# Reading a Strand-and-Helix Interface on a Motility Protein

## The tryptophan site

A tryptophan, Trp in three-letter code, sat in a strand at the center of this site, with a second one in a loop-flanked strand nearby. Both offered broad aromatic surfaces to a binder. The target was a flagellar and swarming motility protein, or one domain of it, and the binder was a 76-residue minibinder.

Target sequence: MFIELTSRSNGRKIKVSKHAIGYMKDVGILEWKQEGLFKRGNWVEDKKDRFTKLNIFGQIVYVNETVEEIEKLIEGD

Starting binder sequence: DLLKVRLRQELVSPSQRARLGELARRANRSGKIKAIDITAPDGSGKITYANGREATFAKSQLEDFIRQIERVLAAN

The predicted pose of the binder on its target:
Amino acid sequence: MFIELTSRSNGRKIKVSKHAIGYMKDVGILEWKQEGLFKRGNWVEDKKDRFTKLNIFGQIVYVNETVEEIEKLIEGD
Amino acid sequence: DLLKVRLRQELVSPSQRARLGELARRANRSGKIKAIDITAPDGSGKITYANGREATFAKSQLEDFIRQIERVLAAN
Repeated sequence: MFIELTSRSNGRKIKVSKHAIGYMKDVGILEWKQEGLFKRGNWVEDKKDRFTKLNIFGQIVYVNETVEEIEKLIEGD
Repeated sequence: DLLKVRLRQELVSPSQRARLGELARRANRSGKIKAIDITAPDGSGKITYANGREATFAKSQLEDFIRQIERVLAAN
């Protein structure tokens, strides 16, 4: 009933009971994109560097795995 | 060559994000700042200067940091 996740804060592995997860939320990262020194720019979502906010018994933990990856780990038992 | 700015959307208000974008545009022309990174889990940020020096600021200091950079870029 445990899955292994990777802490975003320190990179260490943690084992989490799938039943201890209260909620999961994807964390959005924006990157400034500008095509040249004299061009206008815009904020673009970085879809490759995403991580997940977890509530574990009321404690907030950030992990490198995406919500989709965690869902697969939970289901793969 | 260009200033790299990355931020967590939930920690930076739309107004602060717009100001950071304008600061990035102006700072690119000066070349003095290499990167601003506000993606840490605790909400802290890091600035890397062109000379390689780095500084950090706490989540609570974000607005003060933005205002400081605005003042520096406004001065000639």

The two tryptophans were the target's Trp32 and Trp43. Around them lay greasy residues (Ile29, Leu30, Leu37, Phe38), an acidic group (Glu31, Asp46, Asp49) and a corner formed by Arg8, Phe51 and Tyr62.

The starting binder met this surface with a strand and a helix. In the strand, its Val5 and Leu7 paired backbone to backbone with the target's Trp32 and Leu30, while its Arg6 formed salt bridges with Glu31, Asp46 and Asp49. The binder's Arg8 hydrogen-bonded to Tyr62. From the helix, its Leu20 packed against Trp43 and its Ala24 against Trp32.

All structures and effects described here are computed, the effects being interface scores from a structure prediction model, and no experiment has confirmed them. Each mutant was compared with the parent sequence, meaning the best design so far. An edit was carried forward only if its mutant was predicted to be better.

## The first strand and the loops near it

The first edit was Gln9Ala, in the loop that follows the binder's first strand. Per the model, it probably left recognition of the target intact, so the parent sequence stayed as it was. Gln9 had paired backbone to backbone with the target's Gly28 and packed against Leu30. Ala9 kept only the Leu30 contact, while the binder's Arg6 gained packing on Ile29. The surviving contact with Leu30 may have been enough to offset the lost pairing.

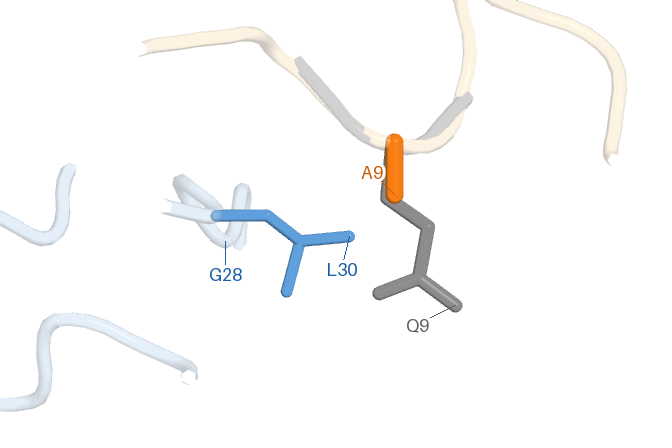
Gln9Ala near the target's Gly28 and Leu30, with the old side chain in gray, the new one in orange and the target's residues in blue. Only one of the repeated predictions is pictured each time, with dashes for its possible hydrogen bonds; the text counts only contacts that most of the models share.

The next mutant carried Arg6His, in the middle of the same strand. For this edit, the model expected binding to fall, and the parent sequence was retained. Arg6 had bridged the target's Glu31, Asp46 and Asp49, whereas His6 only packed against Glu31. The binder's Arg8 also lost its contacts with Tyr62 and came close to the target's Arg8, a like charge. The likely reason is that histidine, smaller and mostly uncharged at neutral pH, answered the acidic group poorly.

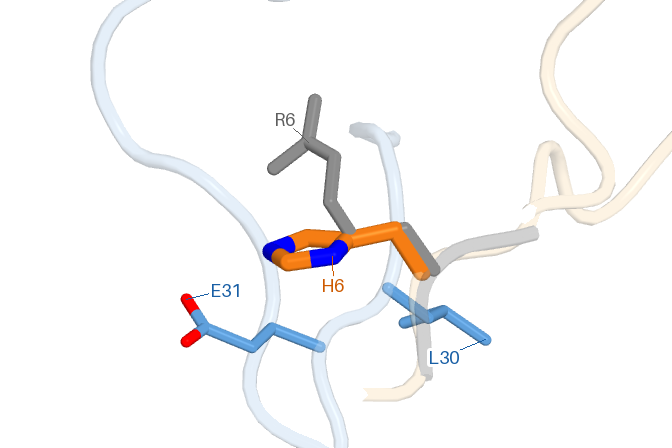
Arg6His beside the target's Leu30 and Glu31.

Pro41Leu changed a loop residue at the corner near Tyr62. Against the parent sequence, this mutant was predicted to win on affinity, and Leu41 was carried forward. Pro41 had packed against the target's Arg8 and Tyr62; Leu41 touched both and added Ser9 and Phe51. A larger, flexible greasy side chain probably covered this partly aromatic corner more fully.

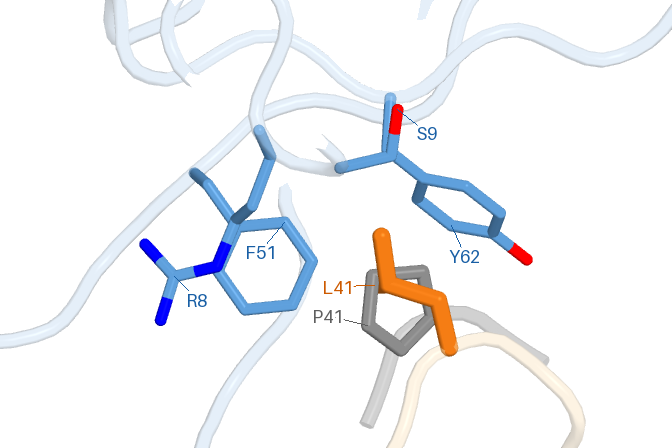
Pro41Leu among the target's Arg8, Ser9, Phe51 and Tyr62.

Position 6 was then edited again, as Arg6Tyr, in the parent sequence containing Leu41. Looking at this mutant, the predicted binding verdict was strongly unfavorable, and the edit was dropped. Tyr6 still packed against the target's Glu31, but all three salt bridges were gone. The binder's Arg8 again lost Tyr62, and Gln9 exchanged its backbone pairing with Gly28 for a side-chain hydrogen bond. As with histidine, the missing positive charge is the plainest explanation.

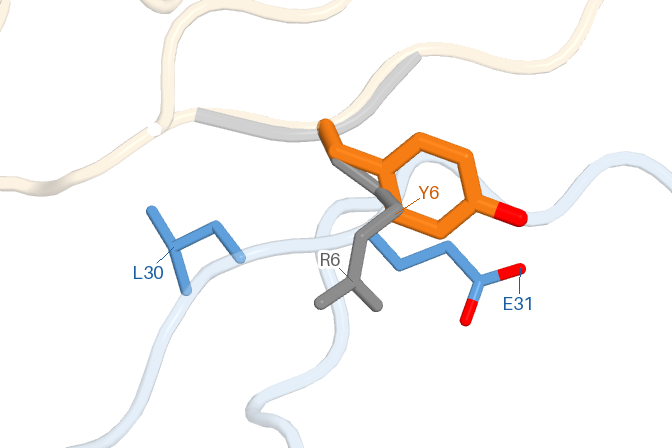
Arg6Tyr beside the target's Leu30 and Glu31.

## The outer face of the helix

Asn28Asp altered a helix residue facing the target's Gln34 and Leu37. Taken alone, this mutant was predicted to bind about as tightly as the parent sequence, which remained unchanged. Asn28 had hydrogen-bonded to Gln34 and packed against Leu37; Asp28 kept only the packing. The hydrogen bond therefore seems to have contributed little to the predicted result.

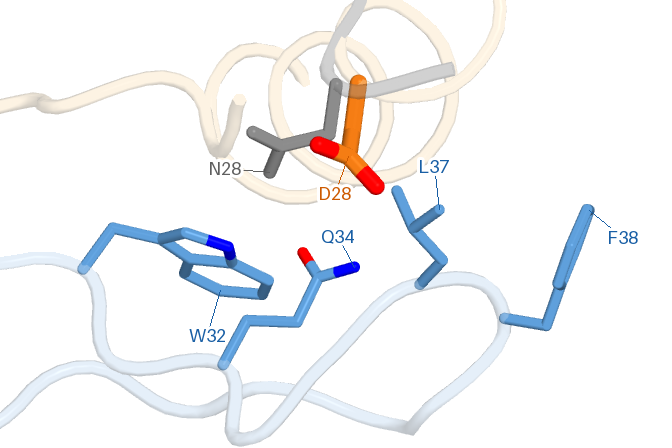
Asn28Asp near the target's Trp32, Gln34, Leu37 and Phe38.

One residue further along the helix, Arg29Gln replaced a charged side chain with a neutral polar one. The predicted outcome was no real change in binding to the target, and the parent sequence stood. Arg29 had packed against the target's Phe38, and so did Gln29. The positive charge probably mattered little here.

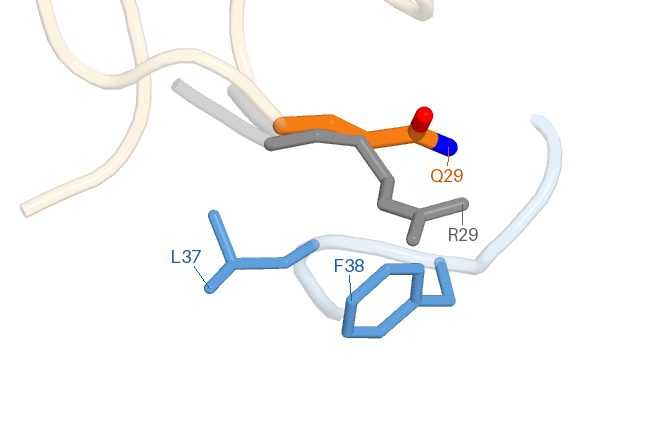
Arg29Gln near the target's Leu37 and Phe38.

The same position was also tested as Arg29Met. Per the model, this edit probably left recognition of the target intact, and it was not carried forward. Met29 packed against Phe38 just as arginine and glutamine had. Phe38 apparently accepted any of these long side chains, whether charged, polar or greasy.

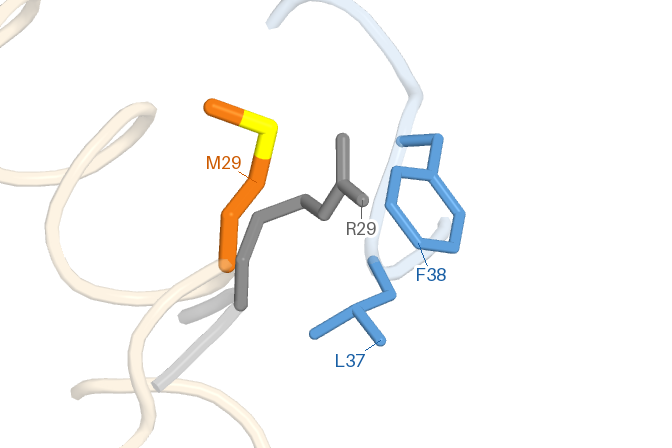
Arg29Met near the target's Leu37 and Phe38.

## The Tyr62 corner and the third strand

A triple mutant followed: Leu2His + Val5Ile + Leu41Asp. For this combination, the model expected binding to fall, and none of the edits was kept. His2 had no lasting contact where Leu2 had packed against the target's Gly36 and Leu37. Ile5 kept every contact of Val5, including the backbone pairing with Trp32. Asp41 formed a salt bridge with the target's Arg8 but lost the packing on Ser9, Phe51 and Tyr62. Lost greasy contact at positions 2 and 41 may explain the fall, though the shares of the three edits cannot be separated.

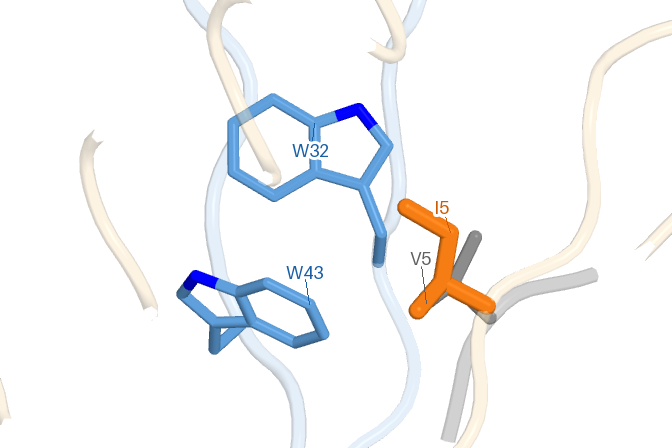
Val5Ile, one of three edits in this mutant, near the target's Trp32 and Trp43.

Gly45Ser fell in the binder's third strand, away from the target. Against the parent sequence, the mutant was predicted to win on affinity, and Ser45 joined Leu41 in the new parent sequence. Neither glycine nor serine made a lasting contact with the target. Elsewhere, the binder's Arg6 gained packing on Ile29, while Arg17 lost Leu30 and Asn28 lost Leu37. These mixed shifts do not explain the predicted gain.

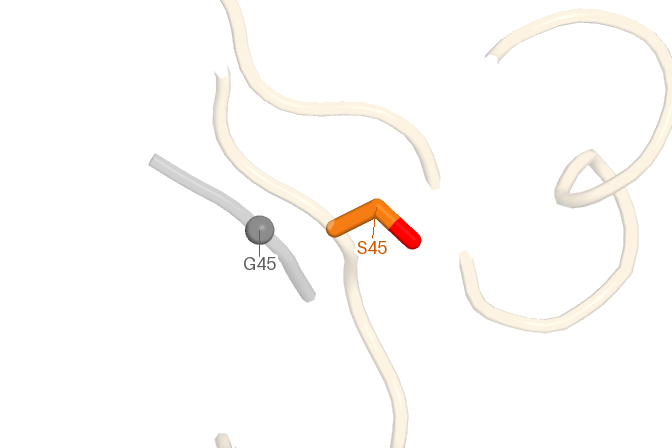
Gly45Ser in the binder's third strand, with no target residue close enough to be drawn.

Leu7Gln returned to the first strand. Looking at this mutant, the predicted binding verdict was strongly unfavorable, and leucine was retained. Gln7 kept the backbone pairing with the target's Leu30 and still packed against Leu30 and Trp43. Around it, however, the binder's Arg6 lost Asp49, and Arg8 left Tyr62 for the backbone of the target's own Arg8. A polar side chain was probably a poor match for the greasy surface of Leu30 and Trp43.

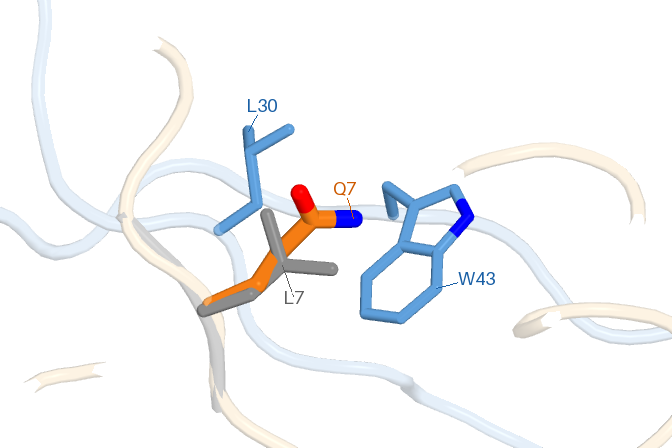
Leu7Gln near the target's Leu30 and Trp43.

Leu41Glu placed an acid at the Tyr62 corner, this time without other edits. Taken alone, the mutant was predicted to bind the target far less tightly than the parent sequence, so Leu41 stayed. Glu41 still touched the target's Ser9 and Tyr62 but lost Arg8 and Phe51. A charged side chain probably suited this partly aromatic corner less well than a greasy one, despite the arginine nearby.

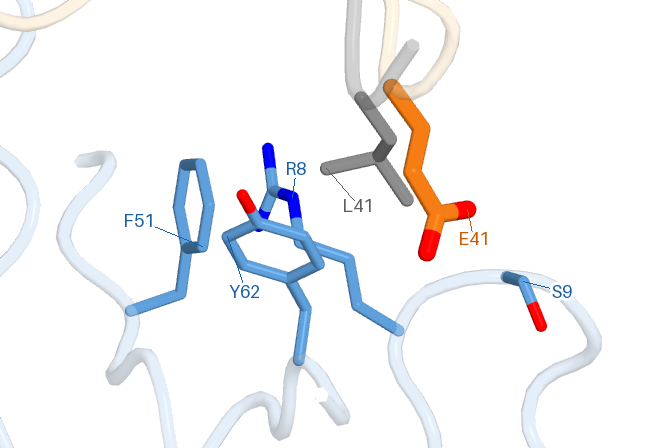
Leu41Glu among the target's Arg8, Ser9, Phe51 and Tyr62.

Arg6Tyr was tried once more, now in the parent sequence with both Leu41 and Ser45. The predicted outcome was a large loss of binding to the target, and the edit was again discarded. This time Tyr6 hydrogen-bonded to Glu31 as well as packing against it, yet the salt bridges with Glu31, Asp46 and Asp49 still vanished. The binder's Arg8 also lost Tyr62. One neutral hydrogen bond probably could not replace a positive charge facing several acids.

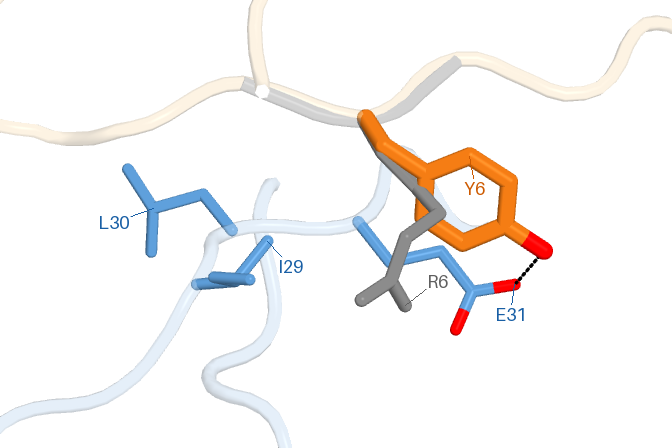
Arg6Tyr near the target's Ile29, Leu30 and Glu31.

Leu41Pro restored the original residue at position 41 while leaving Ser45 in place. Per the model, this edit probably impaired recognition of the target, and Leu41 was kept. Pro41 packed against the target's Arg8 and Tyr62 but gave up Ser9 and Phe51. New packing by the binder's Arg6 on Asp49 and Arg25 on Trp32 did not make up the difference. The smaller greasy surface is again the likely reason.

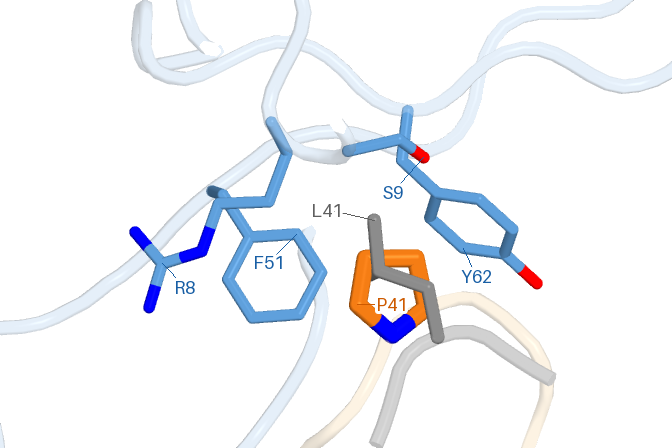
Leu41Pro among the target's Arg8, Ser9, Phe51 and Tyr62.

## The chain start and the helix near Arg40

Asp1Ser + Leu3Ile + Arg25Glu combined two edits at the start of the chain with one in the helix. For this mutant, the model expected binding to rise, and all three edits were carried forward. Ser1 and Ile3 made only faint contacts, with the target's Leu37 and Trp32. Arg25 had made only light contacts, one of them with Lys39. Glu25 packed against Trp32 and Arg40, formed a salt bridge with Arg40 and hydrogen-bonded through its side chain to the backbone of Gly41. The new pairing of opposite charges may have helped, but no mutant isolated it from the other two edits.

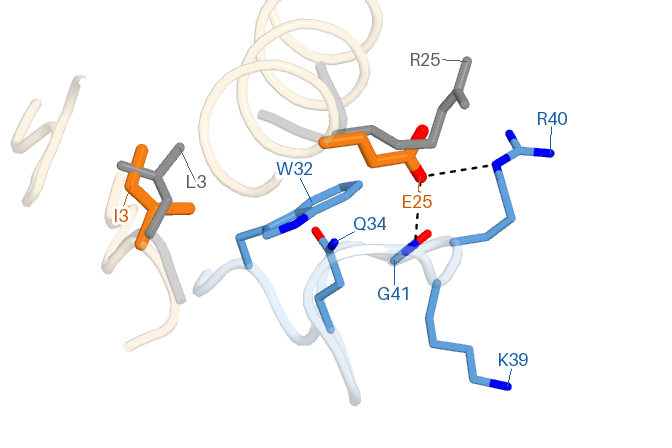
Arg25Glu and Leu3Ile near the target's Trp32, Gln34, Lys39, Arg40 and Gly41.

## The strand center and the turn beyond it

Leu7Val trimmed the greasy side chain at position 7. Against the parent sequence, the mutant was predicted to tie on affinity, and leucine stayed. Val7 kept the backbone pairing with the target's Leu30 and the packing on Leu30 and Trp43; only the binder's Arg8 lost a contact, with Ile29. Valine's greasy character probably served here much as leucine's did.

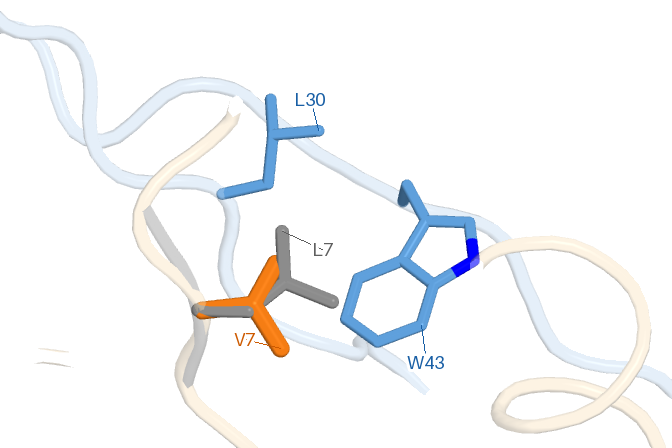
Leu7Val near the target's Leu30 and Trp43.

Glu10Ser changed the loop just past the first strand. Looking at this mutant, the predicted binding verdict was strongly unfavorable, and Glu10 was retained. Glu10 had only grazed the target's Val27 and Tyr62, whereas Ser10 packed against Lys25 and Val27. Meanwhile the binder's Arg8 lost Tyr62, and Leu41 lost the target's Arg8. Those losses may have contributed, but the contacts at position 10 itself do not account for so large a fall.

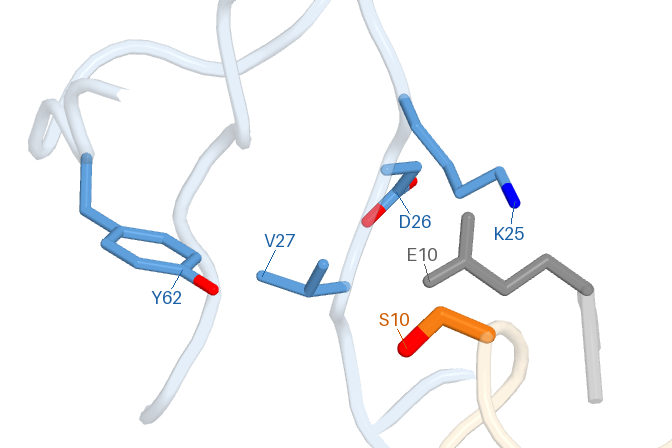
Glu10Ser near the target's Lys25, Asp26, Val27 and Tyr62.

Glu10Arg reversed the charge at the same position. Taken alone, this mutant was predicted to bind the target far less tightly than the parent sequence, and it was not kept. Arg10 made only a faint contact with the target's Asp26. So little contact before and after leaves the size of the predicted loss unexplained.

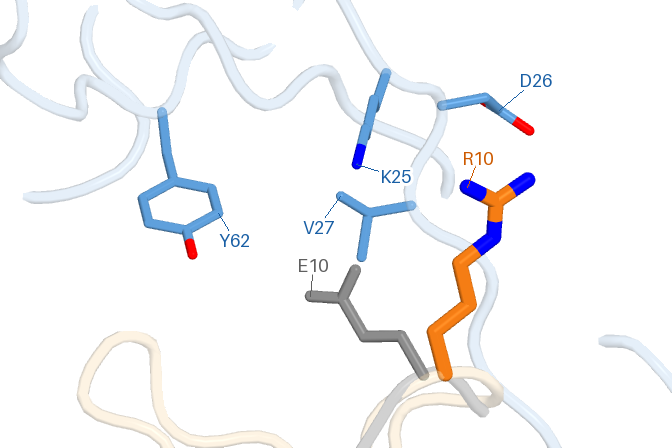
Glu10Arg near the target's Lys25, Asp26, Val27 and Tyr62.

The overall best was therefore the mutant that combined Pro41Leu and Gly45Ser with Asp1Ser, Leu3Ile and Arg25Glu. It was predicted to bind far better than the starting design.

Final binder sequence: SLIKVRLRQELVSPSQRARLGELAERANRSGKIKAIDITALDGSSKITYANGREATFAKSQLEDFIRQIERVLAAN

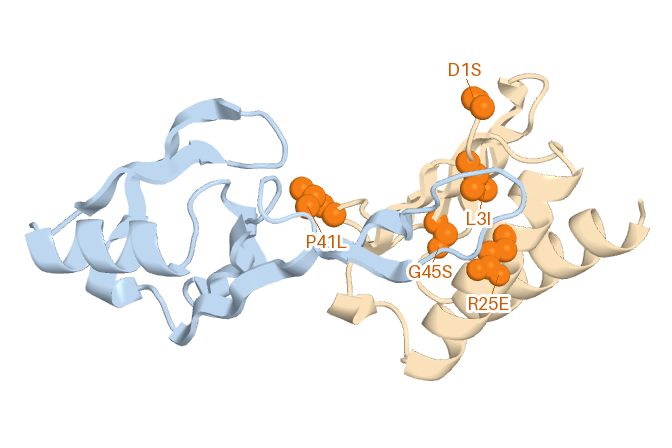
The whole final complex, with the target in pale blue, the binder in pale orange and the side chains that differ from the start as orange spheres.

## What this target wants from a binder

The predictions favor a positively charged arginine at binder position 6, facing the target's Glu31, Asp46 and Asp49. Histidine and tyrosine both scored worse there. At position 7, they favor a greasy side chain against Leu30 and Trp43: valine matched leucine, while glutamine fell far behind.

Position 41 favors a broad greasy residue against Phe51 and Tyr62. Leucine outscored proline in both directions, and glutamate did much worse. Aspartate also appeared in a weaker mutant, but alongside two other edits. Position 10 favors keeping glutamate, for reasons the contacts do not reveal.

Positions 28 and 29 looked tolerant of the few replacements tried, as did position 9 with alanine. A glutamate at position 25, facing Arg40, is promising but was never tested apart from its companions. Serine at position 45 was favored without a visible cause.

The things to avoid, as far as these predictions go, are losing the positive charge at position 6, placing a polar side chain at position 7 and putting an acid at position 41. It is also worth watching the binder's Arg8. It was never edited itself, but its contact with Tyr62 disappeared in several of the weaker mutants.